How does an antibody grip a patch where greasy side chains lie among charged and polar ones? It has to cover the former without stranding the latter away from water. That was the problem posed by this site on the target, holo-[acyl-carrier protein] synthase.

Target sequence: MADGLQTVKNWILDRHPERDDIAPDLDLIENRLIDSLSFVEFVFLLEQESGTAIQMETLEVESIRTLGAIEQHFFKAPAEVQA

Starting antibody Fv: VH: QVQLVQSGAEVKKPGASVKVSCKGSGYVFLFYLTHWVRQAPGQRLEWIGEIFKLLGILKYNQKFKGRVTLTVDISASTAYMELSSLRSEDTAVYYCARIDVPTYAFIWGQGTLVTVSS VL: DVVMTQSPLSLPVTPGEPASISCRSSQSLLQSDGETYLNWYLQKPGQSPQLLIYGVSNRASGVPDRFSGSGSGTDFTLKISRVEAEDVGVYYCMQESSYGSTFGQGTKVEIK

Predicted structure:
């Protein structure tokens, strides 16, 4: 798991002490692991850890719905280039 | 400058419906949750519900469940609150509000007076 | 759901005297991130509610230093060190949580 992705995962877990782990395919939104109270902080953390500027007007919710999607859209770099 | 501008005052008869609009500017509308609150004359603030289109969040105060519908038109940066089967006790000023992230406090619209005359 | 209870509900005051308003929540407002999202608002007659205090104790921009907030867990207090005539209105505490936003019943502050 990329260091930045682990930081995001840990941030979510720290806010939900009753949960021990998050499977890569667990729906973060449906399970209220990301909600209206935390959403803006989550996006800022995601930008910081991924090095990717997030354009909110084009952000698709499916890109942040699971840790797997987050990894694919924000942490999986092309083999030759790191963003 | 974050602003929420609401539609004008309305007068309705019992049994009718009202739809109040709330246009946001100065922020990315999709990124923020919109709250709805009302205040009857001489009464306290009462939370109606909230909607956050991006995350699929739609919550209602159970007191209003079945009579209130919250929607959002993203392209118009506008949220709507529709209240049906109006009663005289629904006479109130209706506010929309947005959470300010650093403070987690509401930024309020100017309010919309809805009067239900029986 | 979190229930917010204010006391007193009516507070007649004499200008120049201190005033204190209590707000109690039905459960702790301390979040897992260590923050407490408890705010105070003043609604002056004929106006939209305006923010006074956010995050328990932080004064909003332009709010006079005679206003102060304190508290933790379930018990919170707004104090006005010397009430002025412009301070009349209804004061609300409000919490934000994953359960939604809830308000106290309001405290009407008026001049004796």
């Amino acid at each position: 798991m990329a260091d930045g992705l682990q930081t995001v995962k840990n941030w979510i877990l720290d806010r939900h002490p009753e949960r021990d782990d998050i499977a890569p395919d667990l729906d973060l939104i449906e399970n209220r692991l990301i909600d209206s109270l935390s959403f803006v902080e989550f996006v800022f953390l995601l930008e910081q850890e991924s090095g990717t500027a997030i354009q909110m007007e084009t952000l698709e919710v499916e890109s942040i719905r699971t840790l797997g999607a987050i990894e694919q859209h924000f942490f999986k770099a092309p083999a030759e280039v790191q963003a | 400058q974050v602003q929420l501008v609401q539609s004008g005052a309305e007068v309705k008869k019992p049994g009718a419906s009202v739809k109040v609009s709330c246009k946001g500017s100065g922020y990315v509308f999709l990124f923020y949750l919109t709250h709805w609150v009302r205040q009857a004359p001489g009464q306290r603030l009462e939370w109606i519900g909230e909607i956050f289109k991006l995350l699929g969040i739609l919550k209602y105060n159970q007191k209003f469940k079945g009579r209130v519908t919250l929607t959002v038109d993203i392209s118009a940066s506008t949220a709507y609150m529709e209240l049906s089967s109006l009663r005289s006790e629904d006479t109130a000023v209706y506010y929309c509000a947005r959470i300010d992230v650093p403070t987690y406090a509401f930024i309020w619209g100017q309010g919309t007076l809805v009067t239900v005359s029986s | 759901d979190v229930v917010m209870t204010q006391s007193p509900l009516s507070l007649p005051v004499t200008p120049g005297e201190p005033a204190s308003i209590s707000c109690r929540s039905s459960q702790s407002l301390l979040q897992s991130d260590g923050e407490t999202y408890l705010n105070w608002y003043l609604q002056k007659p004929g106006q939209s509610p305006q923010l006074l205090i956010y995050g328990v104790s932080n004064r909003a921009s332009g709010v006079p230093d005679r206003f102060s907030g304190s508290g933790s867990g379930t018990d919170f207090t707004l104090k006005i060190s010397r009430v002025e005539a412009e301070d009349v209105g209804v004061y609300y505490c409000m919490q934000e949580s994953s359960y939604g936003s809830t308000f106290g019943q309001g405290t009407k502050v008026e001049i004796k």

Every structure and binding outcome here was computed rather than measured. Numbering runs sequentially along each chain, not by an antibody convention.

## Variant 1

We began with three heavy-chain substitutions: Y to L at position 32, L to W at position 55 and Y to L at position 104. In this model, they appeared to worsen binding. The original residues had touched target I29, D35, L37, F39 and V40, but the variant could not be placed reliably, leaving the cause unclear.

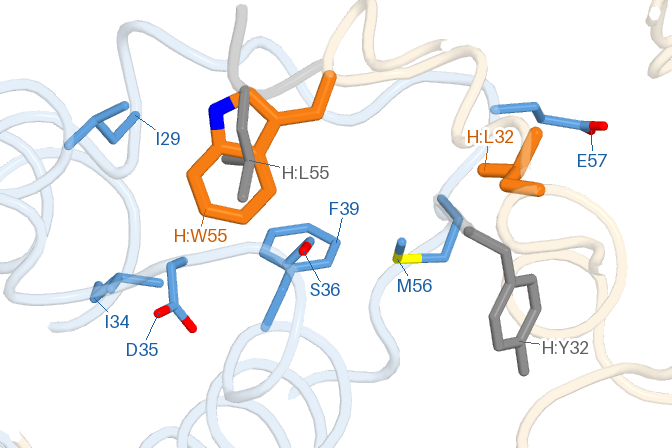
Heavy-chain L to W at position 55 and Y to L at position 32, with old side chains gray, new ones orange, and target residues including I29, D35 and F39 blue. Throughout, dashed lines are the polar contacts of just the one model drawn; the text counts only contacts that most of the models share.

## Variant 2

For binding, heavy-chain Y to F at position 104 presumably left the antibody on par with the start. Tyrosine had rested against target L37 and hydrogen-bonded to its backbone. Phenylalanine kept no lasting contact, suggesting those interactions contributed little.

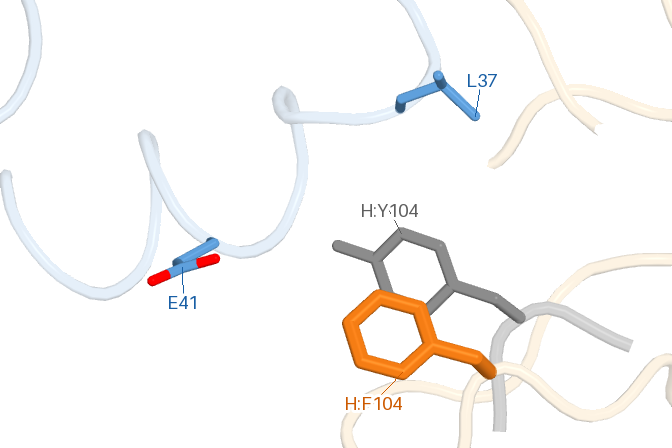
Heavy-chain Y to F at position 104, with target L37 and E41.

## Variant 3

With light-chain Q to V at position 31 in place, predicted binding matched the start. Neither residue, in CDR-L1, touched the target consistently.

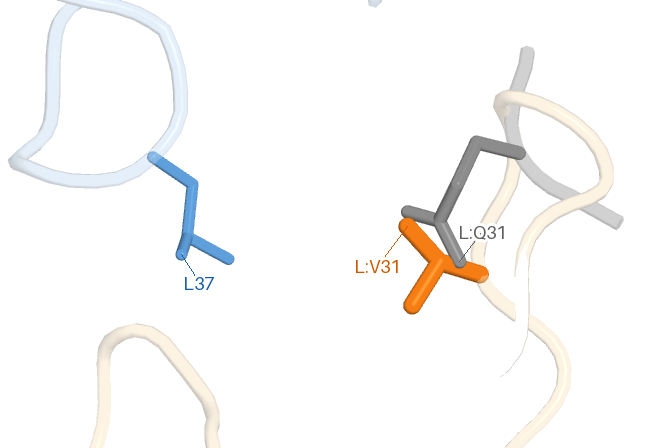
Light-chain Q to V at position 31, with target L37.

## Variant 4

Heavy-chain F to N at position 52 came with light-chain D to T at position 33 and S to H at position 97. Engagement with the target likely faded. The phenylalanine had leaned on target S36 and F39, while the light-chain pair only grazed target R15 and L37. No dependable structure emerged to show which change mattered.

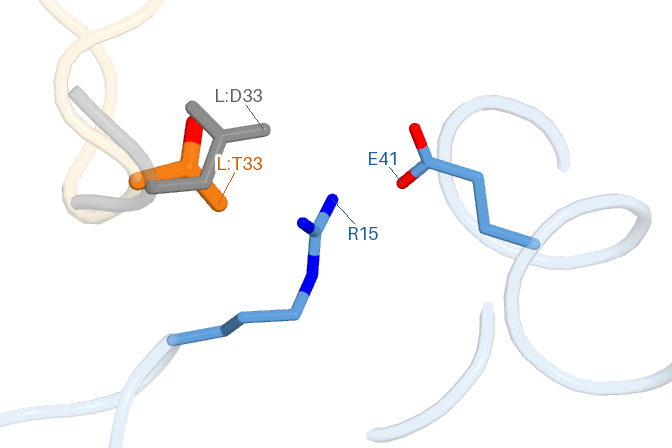
Light-chain D to T at position 33, overlaid on the earlier design's pose, with target R15 and E41.

## Variant 5

Next came heavy-chain L to A at position 33 and Y to K at position 104, with light-chain Y to D at position 99. Think of these as a large upgrade to predicted binding; all three were carried forward.

The lysine, in CDR-H3, kept the hydrogen bond to the backbone of target L37 and added a salt bridge to target E41. Alanine largely withdrew from target S36, which gained a hydrogen bond from heavy-chain E50. Light-chain position 99 made no stable contact before or after. Pairing opposite charges plausibly helped, although no substitution was tested alone.

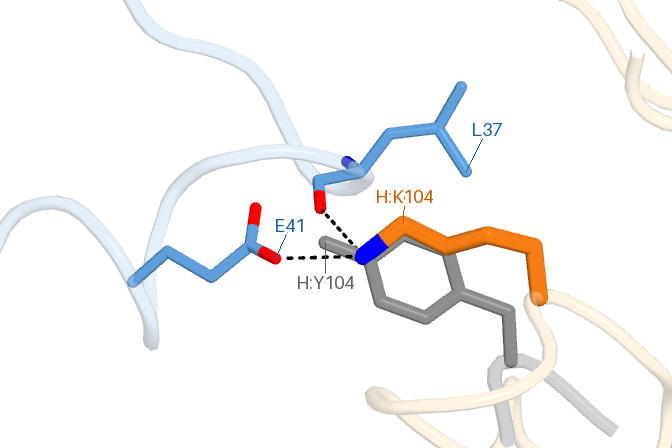
Heavy-chain Y to K at position 104, with target L37 and E41.

## Variant 6

Heavy-chain K to H at position 104, with light-chain T to I at position 36 and D to Y at position 99, appeared to weaken modelled binding relative to variant 5. Histidine touched target L37 but lost the hydrogen bond and salt bridge. The restored tyrosine hydrogen-bonded to target R32, and light-chain position 36 stayed out of contact. Histidine is mostly uncharged, so it probably partnered target E41 poorly.

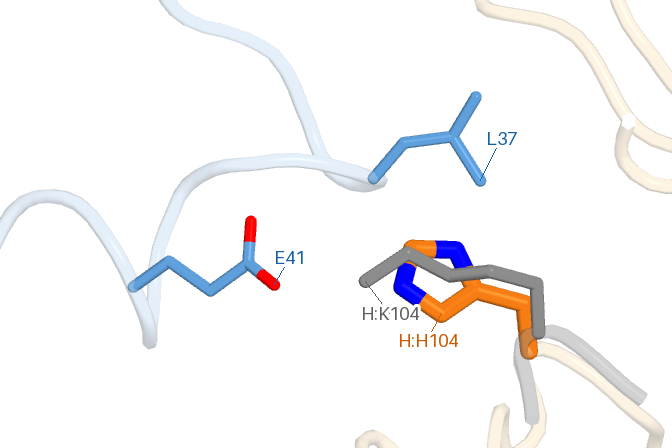
Heavy-chain K to H at position 104, with target L37 and E41.

## Variant 7

Alone, heavy-chain F to N at position 52 presumably made binding inferior to that of the best design so far. This CDR-H2 residue traded packing against target S36 and F39 for a hydrogen bond to the serine, apparently too little to repay the lost nonpolar contact.

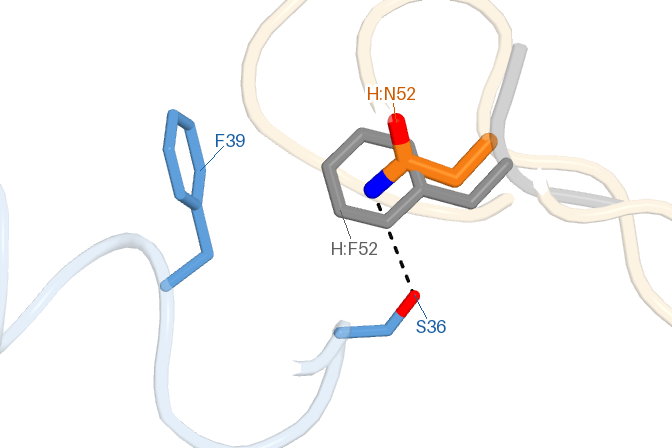
Heavy-chain F to N at position 52, with target S36 and F39.

## Variant 8

After heavy-chain L to V at position 55, engagement likely weakened. Leucine had reached target I29, I34, D35 and F39. Valine kept only I29 and F39, so it was probably too short.

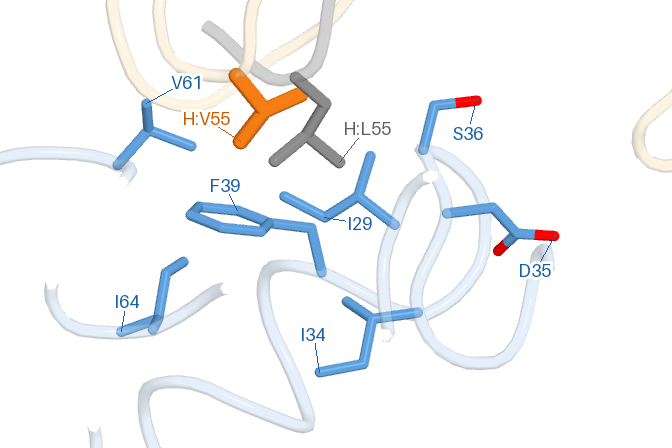
Heavy-chain L to V at position 55, with target I29, I34, D35 and F39.

## Variant 9

With heavy-chain F to A at position 52, the antibody was predicted to underperform variant 5. Alanine lost target F39 and merely brushed S36. Heavy-chain I57 now met that serine, but seemingly could not replace the missing ring.

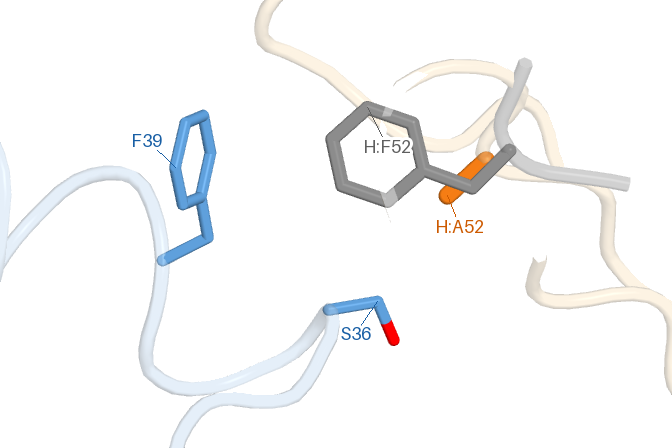
Heavy-chain F to A at position 52, with target S36 and F39.

## Variant 10

Think of heavy-chain V to T at position 28, F to N at position 52 and I to L at position 99 as a joint downgrade to computed binding. Threonine picked up target M56, asparagine again gave up target F39, and leucine loosened the contact with target L37. Given variant 7, the asparagine may have been enough to explain this.

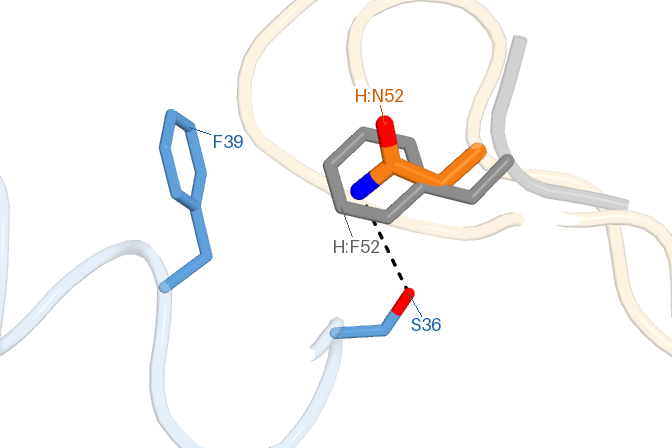
Heavy-chain F to N at position 52, with target S36 and F39.

## Variant 11

In this model, heavy-chain L to F at position 55 appeared to leave binding no better or worse, and variant 5 stayed. The ring kept leucine's partners and added target V61 and I64, while light-chain S32 lost target P17. Broader contact brought no evident benefit.

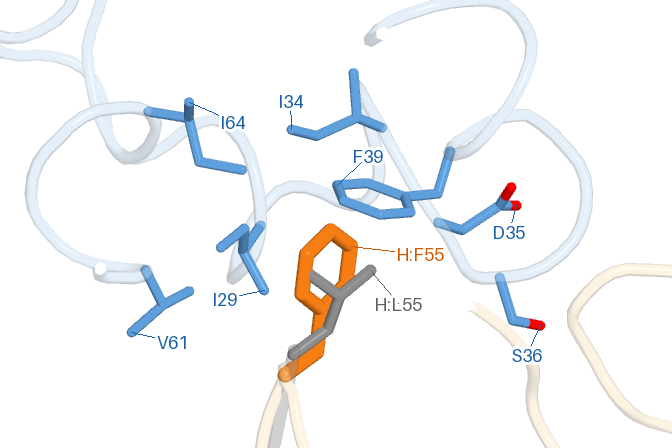
Heavy-chain L to F at position 55, with target I29, F39, V61 and I64.

## Variant 12

Heavy-chain F to L at position 52 presumably made binding superior, and this became the best design so far. Leucine still lay against target S36 and F39. Heavy-chain F31, L54 and I57 gained target V43, L59 and S36 respectively, while heavy-chain L55 lost target D35. Perhaps a smaller, flexible hydrophobe let its neighbours settle without leaving the gap that alanine had.

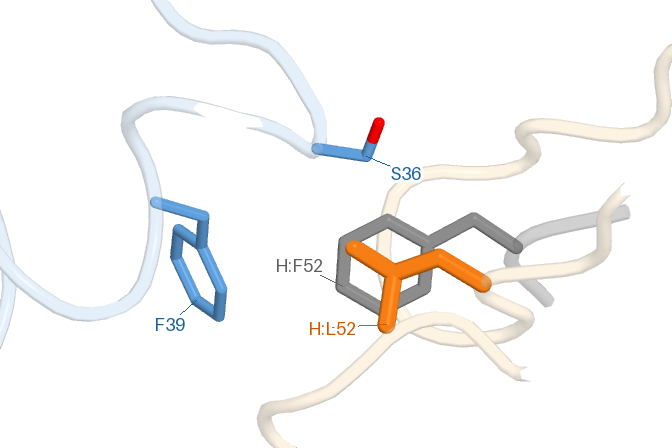
Heavy-chain F to L at position 52, with target S36 and F39.

## Variant 13

This variant combined heavy-chain L to I at position 52, L to W at position 55 and I to H at position 57. Its engagement likely fell sharply from that of variant 12. The replaced residues had covered target I29, D35, S36 and F39. Crowding was conceivable, but the modelled arrangement was too uncertain to tell.

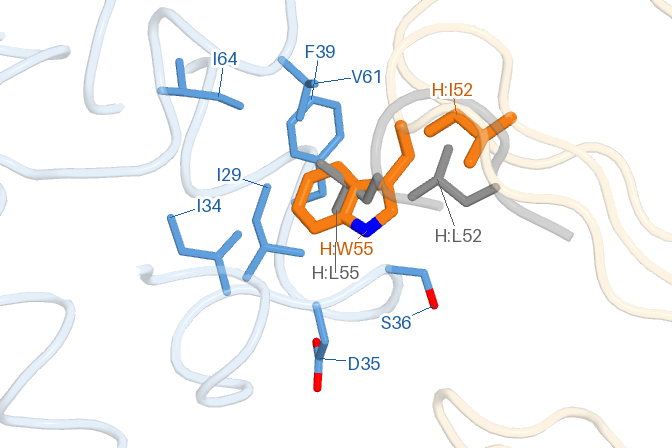
Heavy-chain L to W at position 55 and L to I at position 52, with target I29, S36 and F39.

## Variant 14

With heavy-chain V to T at position 28, expected binding matched variant 12, so valine stayed. These similarly shaped side chains both touched target M56.

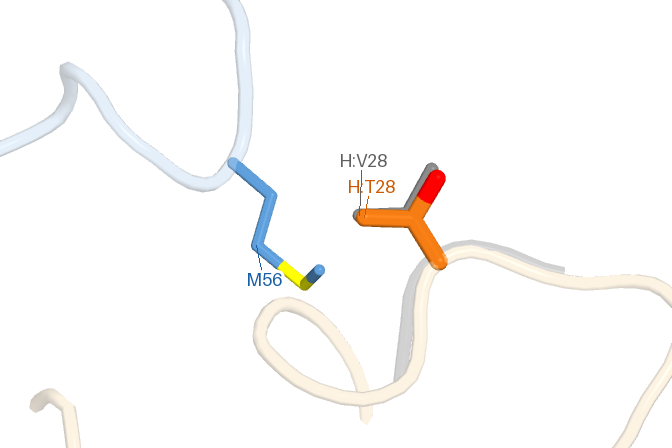
Heavy-chain V to T at position 28, with target M56.

## Variant 15

Think of heavy-chain L to W at position 30 as an upgrade to predicted binding, and it was kept. In CDR-H1, leucine had touched target M56, whereas tryptophan lay against E57. Heavy-chain V28 also gained target E57, and heavy-chain F31 gained target V40 and M56, though heavy-chain L54 lost target L59. The broad ring may have seated the whole loop more snugly.

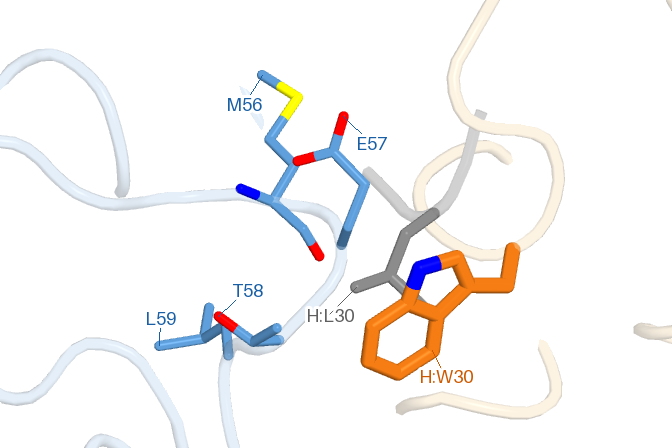
Heavy-chain L to W at position 30, with target M56, E57, T58 and L59.

## What the predictions favor

Variant 15 was the best overall, with far better predicted binding than the start and an interface modelled with moderate confidence. It carried heavy-chain W30, A33, L52 and K104, and light-chain D99.

Final antibody: VH: QVQLVQSGAEVKKPGASVKVSCKGSGYVFWFYATHWVRQAPGQRLEWIGEILKLLGILKYNQKFKGRVTLTVDISASTAYMELSSLRSEDTAVYYCARIDVPTKAFIWGQGTLVTVSS VL: DVVMTQSPLSLPVTPGEPASISCRSSQSLLQSDGETYLNWYLQKPGQSPQLLIYGVSNRASGVPDRFSGSGSGTDFTLKISRVEAEDVGVYYCMQESSDGSTFGQGTKVEIK

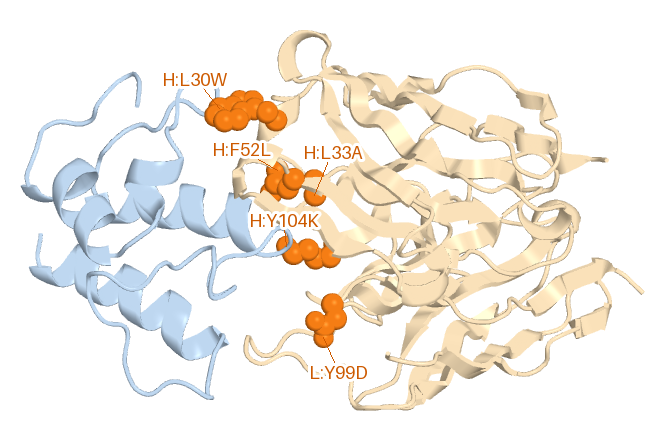
The final complex, with the target pale blue, the antibody pale orange, and side chains that differ from the start as orange spheres.

The predictions favored a nonpolar cover over target F39 and its surroundings, supplied by heavy-chain F31, L52, L54 and L55. On the heavy chain, position 52 did best with leucine, position 55 accepted leucine or phenylalanine, and position 30 preferred tryptophan to leucine.

Around that core, the favored design paired heavy-chain K104 with target E41 and heavy-chain E50 with target S36, though neither contribution was isolated. Light-chain S32, D33, Y37 and E96 covered the flank at target R15, P17 and L37.

The predictions argued against alanine or asparagine at heavy-chain position 52 and valine at 55. More tentatively, since other substitutions accompanied them, they also disfavored heavy-chain tryptophan at 55 and giving up the positive charge at 104.